Nanobody edits against a PIN domain-containing protein

The target was a PIN domain-containing protein from the Parcubacteria group.

Target sequence: MSATEKLLKVFLDTSALLSGLNSPLGASGLILSFFKLEKIQIVISQDVIEEAERALKNKFPLLRTALLDFLVSHPVITKKINSTELRRASSLLFTEDAPILAGALKGRVDVLVTLDKKFETMIKNKVKFEVLSPGEFLKKYKSELQS

Starting nanobody (numbered sequentially along the chain): QVQLVESGGGLVQAGDSLRLSCAASGRTDDILIIAWFRQAPGKEREFVAAISWESGFTYYADSVRGRFTISKDNAKNTVNLRMNSLKSEDTAIYYCAADLIRTEENSNRRSRLDYWGQGTQVTVSS

Structure prediction before any mutation:
Amino acid sequence: MSATEKLLKVFLDTSALLSGLNSPLGASGLILSFFKLEKIQIVISQDVIEEAERALKNKFPLLRTALLDFLVSHPVITKKINSTELRRASSLLFTEDAPILAGALKGRVDVLVTLDKKFETMIKNKVKFEVLSPGEFLKKYKSELQS
Amino acid sequence: QVQLVESGGGLVQAGDSLRLSCAASGRTDDILIIAWFRQAPGKEREFVAAISWESGFTYYADSVRGRFTISKDNAKNTVNLRMNSLKSEDTAIYYCAADLIRTEENSNRRSRLDYWGQGTQVTVSS
């Protein structure tokens, strides 16, 4: 059987990313710590970055520093989605969140992590990857990632 | 591939202003962030300021906040660092560096800043 180690590829939406930056000891914060320890790969899209920047704007200087530190820690970044990719995501999710779903699909991730329960509910049975809250992610993966 | 060329360094008096420029060329569409770092003799290289290439969102170290301004000239693919109220502590070699969009997984963490300019000296005399 394969002995090759493969890191779990975890897509963070904006809610999970900002929550982790704001609360390092919370569930999303622990996920970010696994990324820093090279226990997982984090995937985000350019859309997530721009949404996070808009949310921070000229406010929250500590979060701005944390966002920069995260970005320069080498997450995988999917480039902007094209119209075909957006149409595919829109067929699965007919809301303003379709671009976020498109990013996760483009990233070919293992897990999408979100704090948005409506988003989670709408897509979890329509995609091949896991869709989890930060708490659910830890419940499933924390013991394995800490060993 | 990205090439970065700094310019604008020099000798100035405390309280003066100076503008550094970082001209980017090559595959500039792959740039995520342009950052300025500085290194004084005998010290570690330290972060000064950064700008997101696409959005223009800015970041500053606490030691320069309110004194330095980073901006991007999209027409020239140039990032500028305007340094006001210079102090002797700002004396250093200033480097610009590019953090590129990472679109491929790899199994190892890698230094994000593979593209550095050659540096430009800023000397602030009292």

All structures and outcomes below were predicted by computation, and no binding was measured.

Round 1. The binder's Phe57 to Lys in CDR2, with Thr103 to Val and Arg112 to Leu in CDR3, came out far behind the start in the prediction. Phe57 had rested against target Glu53, Lys57 and Arg64, Thr103 against target Lys79, and Arg112 had grazed target His74. The variant could not be placed reliably, so its contacts offered no explanation.

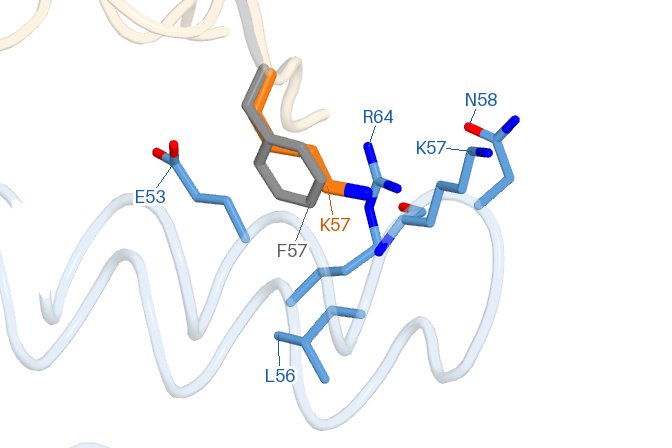
Phe57 to Lys, overlaid on the earlier pose near target Glu53, Lys57 and Arg64, with the old side chain gray, the new one orange and target residues blue. In every panel, a dashed line is a polar contact in that particular model; the text follows the consensus of the predictions, so the two can differ.

Round 2. Phe57 to Trp alone was predicted to be severely damaging. The larger ring kept the contacts with target Glu53, Lys57 and Arg64 and added Leu56. These contacts did not account for the loss, although the site may accommodate extra bulk poorly.

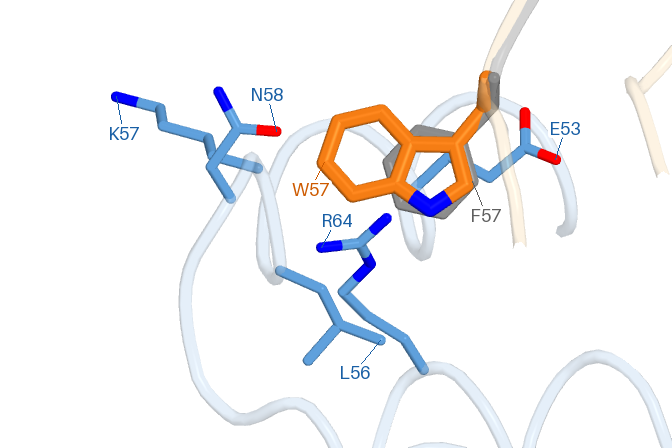
Phe57 to Trp beside target Glu53, Leu56, Lys57 and Arg64.

Round 3. With Ser52 to Leu in CDR2, predicted binding was much weaker. Serine had hydrogen-bonded to Glu53 on a target helix, whereas leucine only pressed against Glu53 and Leu71. Binder Ile33 also lost target Leu71, and binder Glu105 its salt bridge to target Lys9. Replacing a polar partner of the carboxylate with hydrocarbon was probably costly.

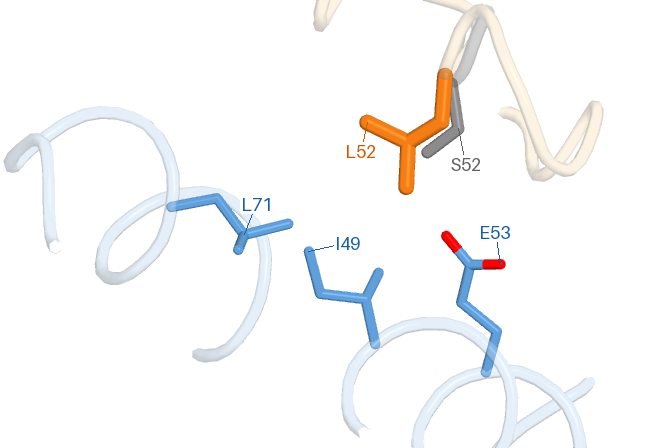
Ser52 to Leu near target Ile49, Glu53 and Leu71.

Round 4. Tyr59 to Leu in CDR2, together with Glu104 to Pro and Arg110 to Phe in CDR3, ranked far worse. Tyr59 had lain against target Arg64 and Leu68, while the other two had little or no target contact. No dependable binding pose emerged. Losing the tyrosine was a plausible cause, but was not isolated.

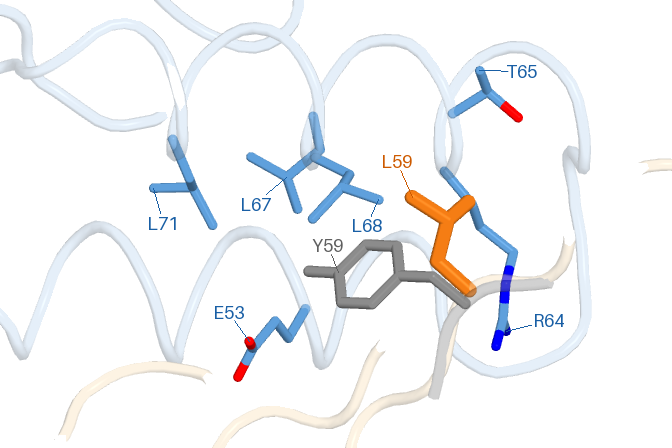
Tyr59 to Leu, overlaid on the earlier pose near target Arg64 and Leu68.

Round 5. Ser52 to Asn was predicted to be advantageous and gave the new working design. Asparagine kept the hydrogen bond to target Glu53, while binder Arg102 lost its packing against target Val76. The contacts did not explain the gain, but the contrast with leucine suggested that position 52 needed a hydrogen-bond donor.

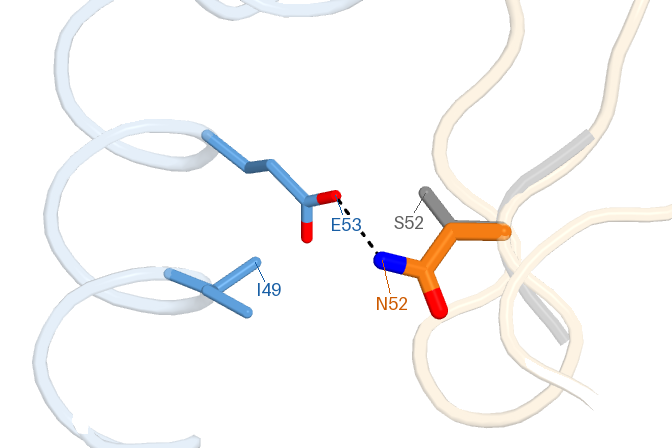
Ser52 to Asn near target Ile49 and Glu53.

Round 6. Ser111 to Thr in CDR3 left predicted binding essentially unchanged and was not kept. Neither residue held a steady contact with the target, although binder Arg102 regained target Val76.

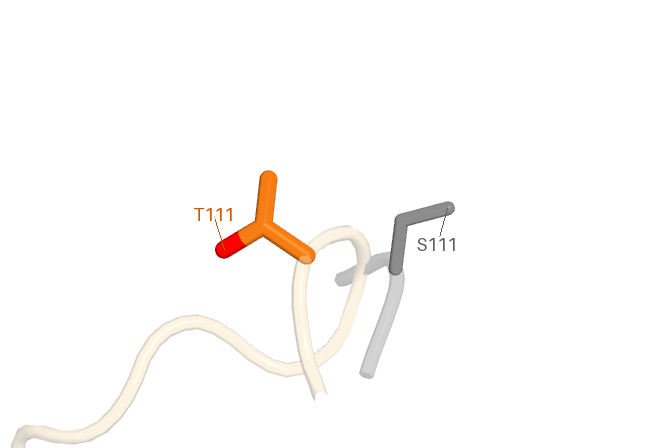
Ser111 to Thr, with no target residue close enough to be drawn.

Round 7. Pairing Ser111 to Thr with Leu113 to Phe in CDR3 strengthened predicted binding, and both edits entered the working design. Leu113 had made no steady contact, but the phenyl ring reached Val72 on a target helix, and Thr111 brushed target His74. Binder Asp99, Arg102 and Arg109 gained packing against target Val72, Val76 and Glu38, respectively, while binder Ile101 loosened from target Ile77. Because Thr111 alone had been neutral, the gain probably came from Phe113 covering the hydrophobic valine.

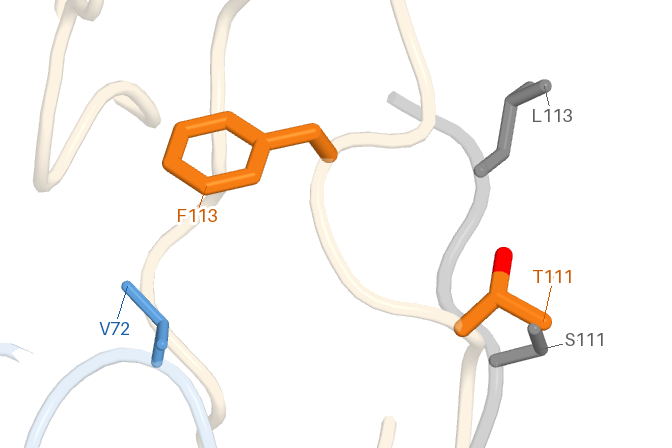
Ser111 to Thr and Leu113 to Phe, with target Val72.

Round 8. The combination of Tyr59 to Lys and Phe113 to Tyr ranked far worse than the working design. The original rings had covered target Arg64 and Leu68, and target Val72, respectively; the variant had no reliable pose. Lysine beside arginine, or a hydroxyl beside valine, could each have been unfavorable.

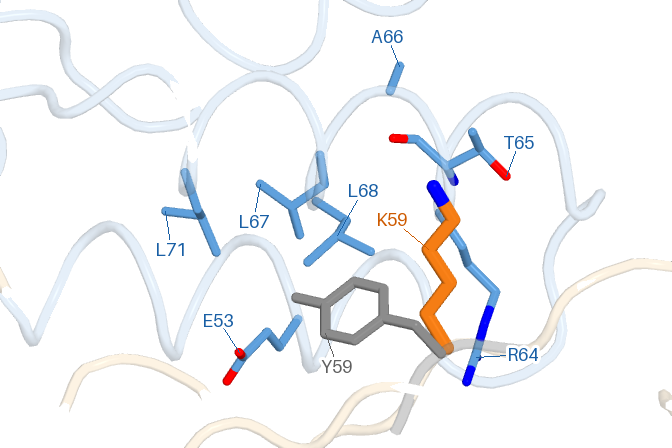
Tyr59 to Lys, overlaid on the earlier pose near target Arg64 and Leu68.

Round 9. Ile101 to Leu and Arg112 to Leu, both in CDR3, came out behind in the prediction. Leu101 sat more firmly against target Ile77. Leu112 retained target Val72 but gave up arginine's salt bridge to Asp69 and hydrogen bond to Ser73. Binder Asp99 and Arg109 also lost packing against target Val72 and Glu38. The cost could not be assigned to either edit.

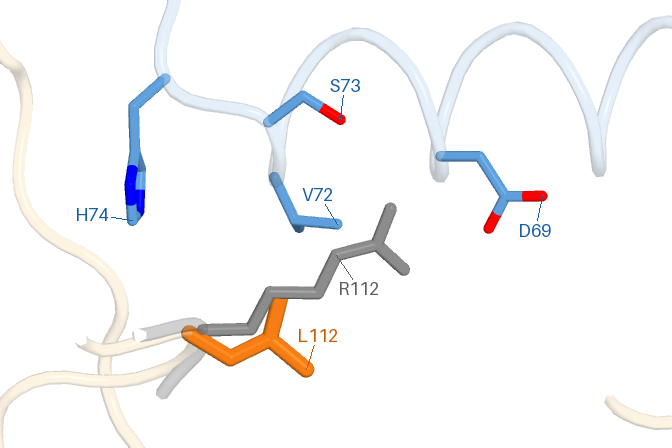
Arg112 to Leu near target Asp69, Val72 and Ser73.

Round 10. Glu54 to Asp in CDR2 was predicted to be tolerated, without benefit, and was not retained. The shorter acid no longer lay close to the like-charged target Glu50 and only skimmed Gln46. Binder Arg112 meanwhile approached the positive target Lys36, possibly offsetting that relief.

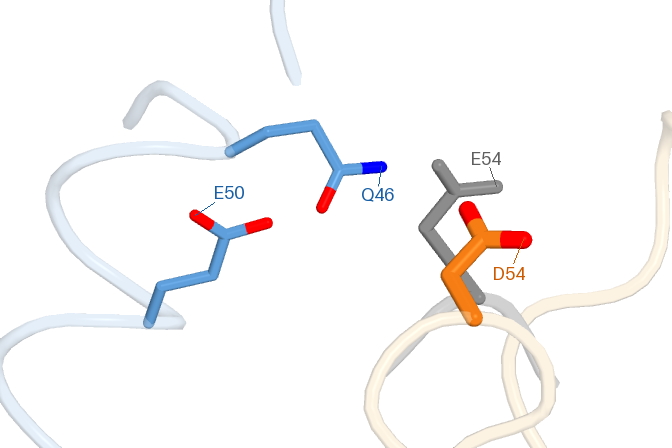
Glu54 to Asp near target Gln46 and Glu50.

Round 11. Predicted binding was far weaker with Ala50 to Gln in CDR2, Tyr59 to Val and Phe113 to Ile. Ala50 and Tyr59 had both contacted target Leu68, and Phe113 had covered target Val72. The variant's placement was uncertain. Removing two rings and adding a polar group along this hydrophobic stretch may have been too disruptive.

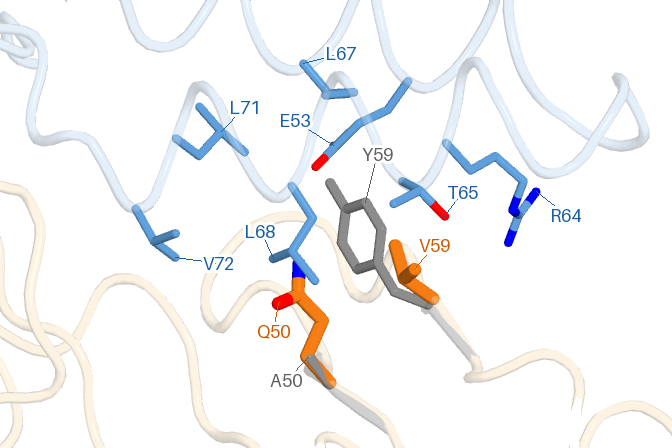
Tyr59 to Val and Ala50 to Gln, overlaid on the earlier pose near target Arg64, Leu68 and Val72.

Round 12. Glu54 to Asp, Phe57 to Ser and, in CDR3, Asp99 to Leu ranked better and were all carried into the working design. Asp54 remained near target Glu50 but formed a salt bridge with Lys80. Ser57 still touched target Glu53 and hydrogen-bonded to Arg64, where phenylalanine had only packed. Leu99 gave up a hydrogen bond to target His74 and extended its packing from Val72 to Leu71. Elsewhere, binder Asp30 gained a salt bridge to target Lys79, while binder Ala50 loosened from target Leu68. Polar residues facing charges and leucine facing hydrophobic side chains plausibly suited the surface, but no edit could be credited individually.

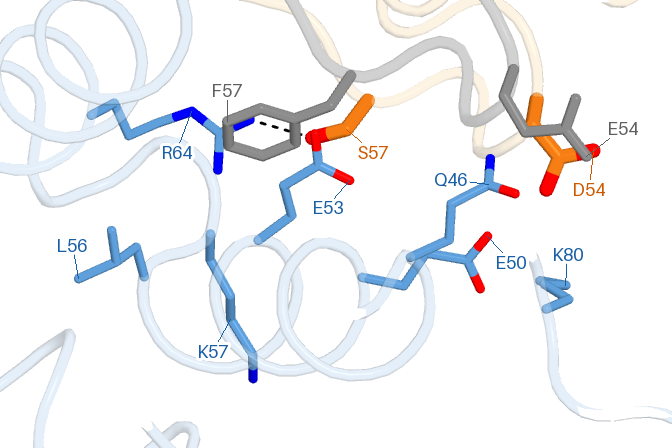
Phe57 to Ser and Glu54 to Asp near target Glu50, Glu53, Arg64 and Lys80.

Round 13. Asp54 to Glu with Arg112 to Gly made no appreciable difference to the prediction and was not adopted. The salt bridges from these positions to target Lys80 and Asp69 disappeared, as did the close approach to target Glu50. The Gly112 backbone kept a hydrogen bond to target His74 and added one to the Val72 backbone. Neither salt bridge therefore seemed essential, perhaps because backbone bonding compensated.

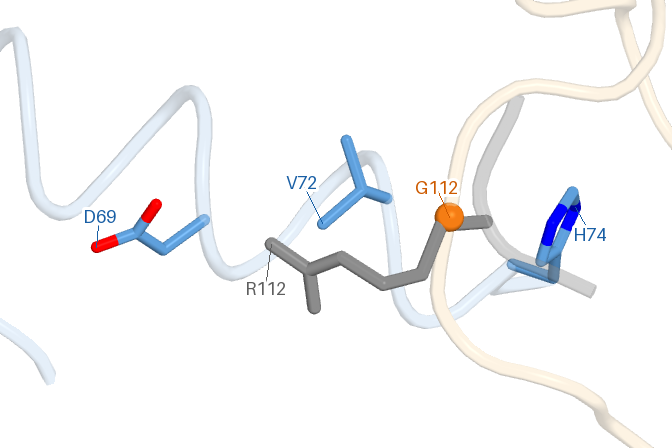
Arg112 to Gly near target Asp69, Val72 and His74.

Round 14. Ala50 to Leu, Leu99 to Met and Ser107 to Tyr in CDR3 were together predicted to be highly damaging. Leu99 had been seated against target Leu71 and Val72, while Ala50 and Ser107 had lightly touched target Leu68 and Glu38. The larger or longer replacements may have crowded the interface, but without a trustworthy pose the cause remained unknown.

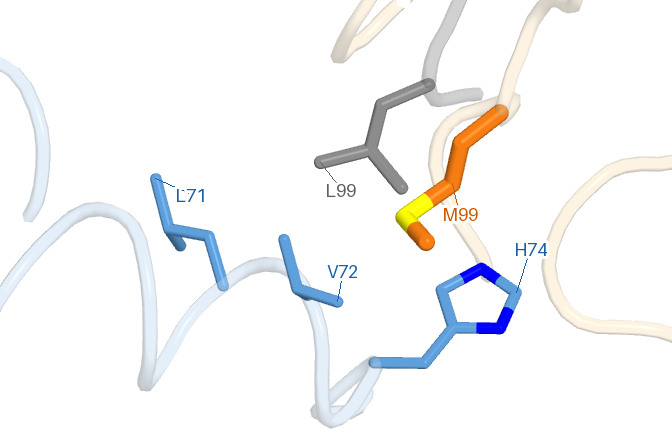
Leu99 to Met near target Leu71, Val72 and His74.

Round 15. Thr58 to Tyr in CDR2 ranked about level, leaving the working design unchanged. Both residues hydrogen-bonded to target Arg64 through their backbone, which probably explained why the side chain mattered little. Binder Asp54 lost its salt bridge to target Lys80 without evident cost.

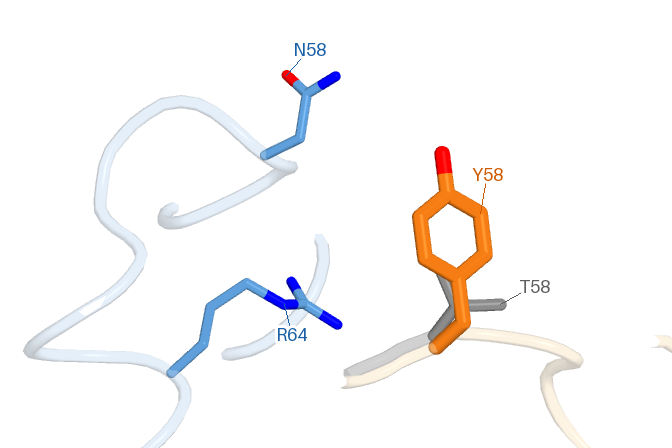
Thr58 to Tyr near target Asn58 and Arg64.

Round 16. Ser107 to Asn with Phe113 to His weakened predicted binding. Asn107 made only glancing contact with target Gln41 and Val76, and His113 lay against target His74 instead of Val72. Binder Arg109 lost its hold on target Phe35, although binder Glu104 gained a salt bridge to target Lys9. The more polar ring may have been a poorer partner for valine, but it was not tested alone.

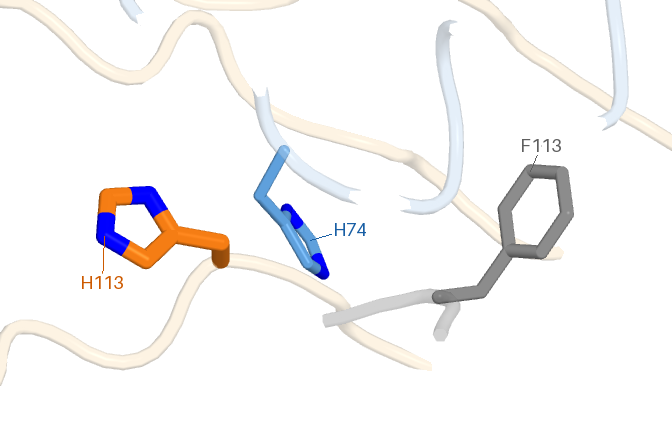
Phe113 to His beside target His74, with the old binder overlaid on the new pose.

Round 17. Ile33 to Val in CDR1 with Tyr59 to Val fell far behind in the prediction. Val33 preserved the contact with target Leu68. Tyr59 had hydrogen-bonded to target Glu53 and packed against Glu53, Arg64 and Leu68, but valine reached only Arg64. Binder Asp54 and Ser55 also lost contacts with target Lys80 and Glu50. Removal of the tyrosine was the likelier cause.

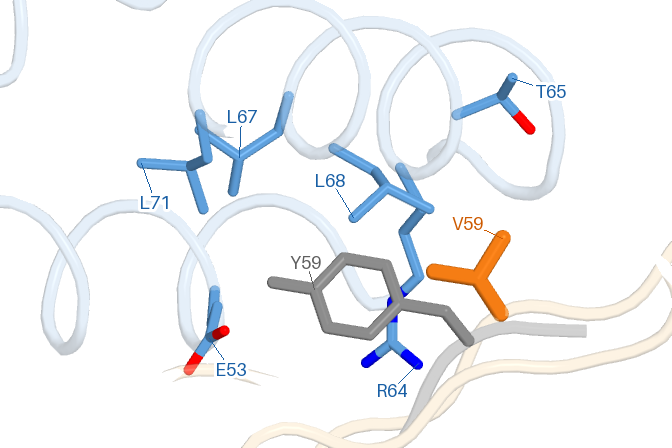
Tyr59 to Val near target Glu53, Arg64 and Leu68.

Round 18. Thr58 to Val with Tyr59 to Arg ranked far worse. No credible pose remained to compare with the earlier contacts at target Glu53, Arg64 and Leu68. Since position 58 had accepted tyrosine, the loss more probably arose at position 59, where arginine would replace the ring with a positive charge near target Arg64.

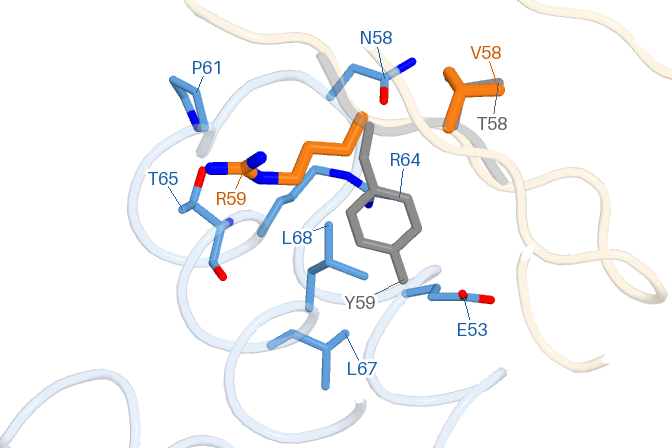
Tyr59 to Arg and Thr58 to Val, overlaid on the earlier pose near target Glu53, Arg64 and Leu68.

The best design was that of round 12, which ranked far better than the start and had a confidently predicted interface. It carried Asn52, Asp54, Ser57, Leu99, Thr111 and Phe113.

Final sequence: QVQLVESGGGLVQAGDSLRLSCAASGRTDDILIIAWFRQAPGKEREFVAAINWDSGSTYYADSVRGRFTISKDNAKNTVNLRMNSLKSEDTAIYYCAALLIRTEENSNRRTRFDYWGQGTQVTVSS

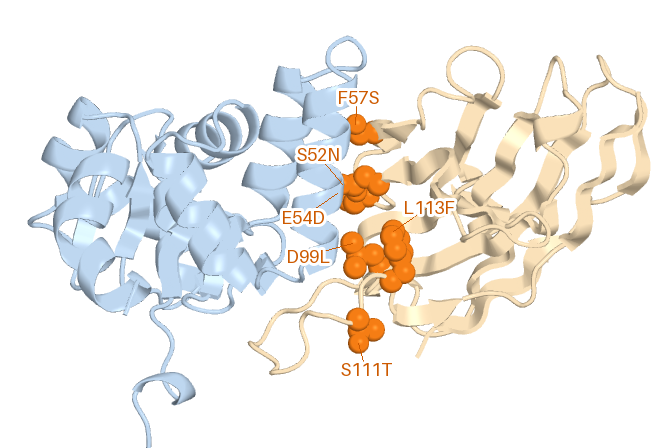
The final complex, with the target pale blue, the binder pale orange and side chains that differ from the start as orange spheres.

The predictions favored hydrophobic cover for target Leu68, Leu71 and Val72, supplied by binder Leu32, Ile33, Phe47, Tyr59, Leu99 and Phe113. At target Glu53 and Arg64 they favored small hydrogen-bonding residues: binder Asn52, Ser55 and Ser57. Tyr59 joined these two patches, and every variant lacking it ranked far worse, although it was never edited alone. Binder Arg102 and Arg109 held the target backbone at Ile77 and at Phe35 and Ile40, respectively, but were not varied. Binder positions 54, 58 and 112 allowed some latitude. The predictions argued against leucine at binder position 52, tryptophan at 57 and, less certainly, enlarging Ala50 or replacing Phe113.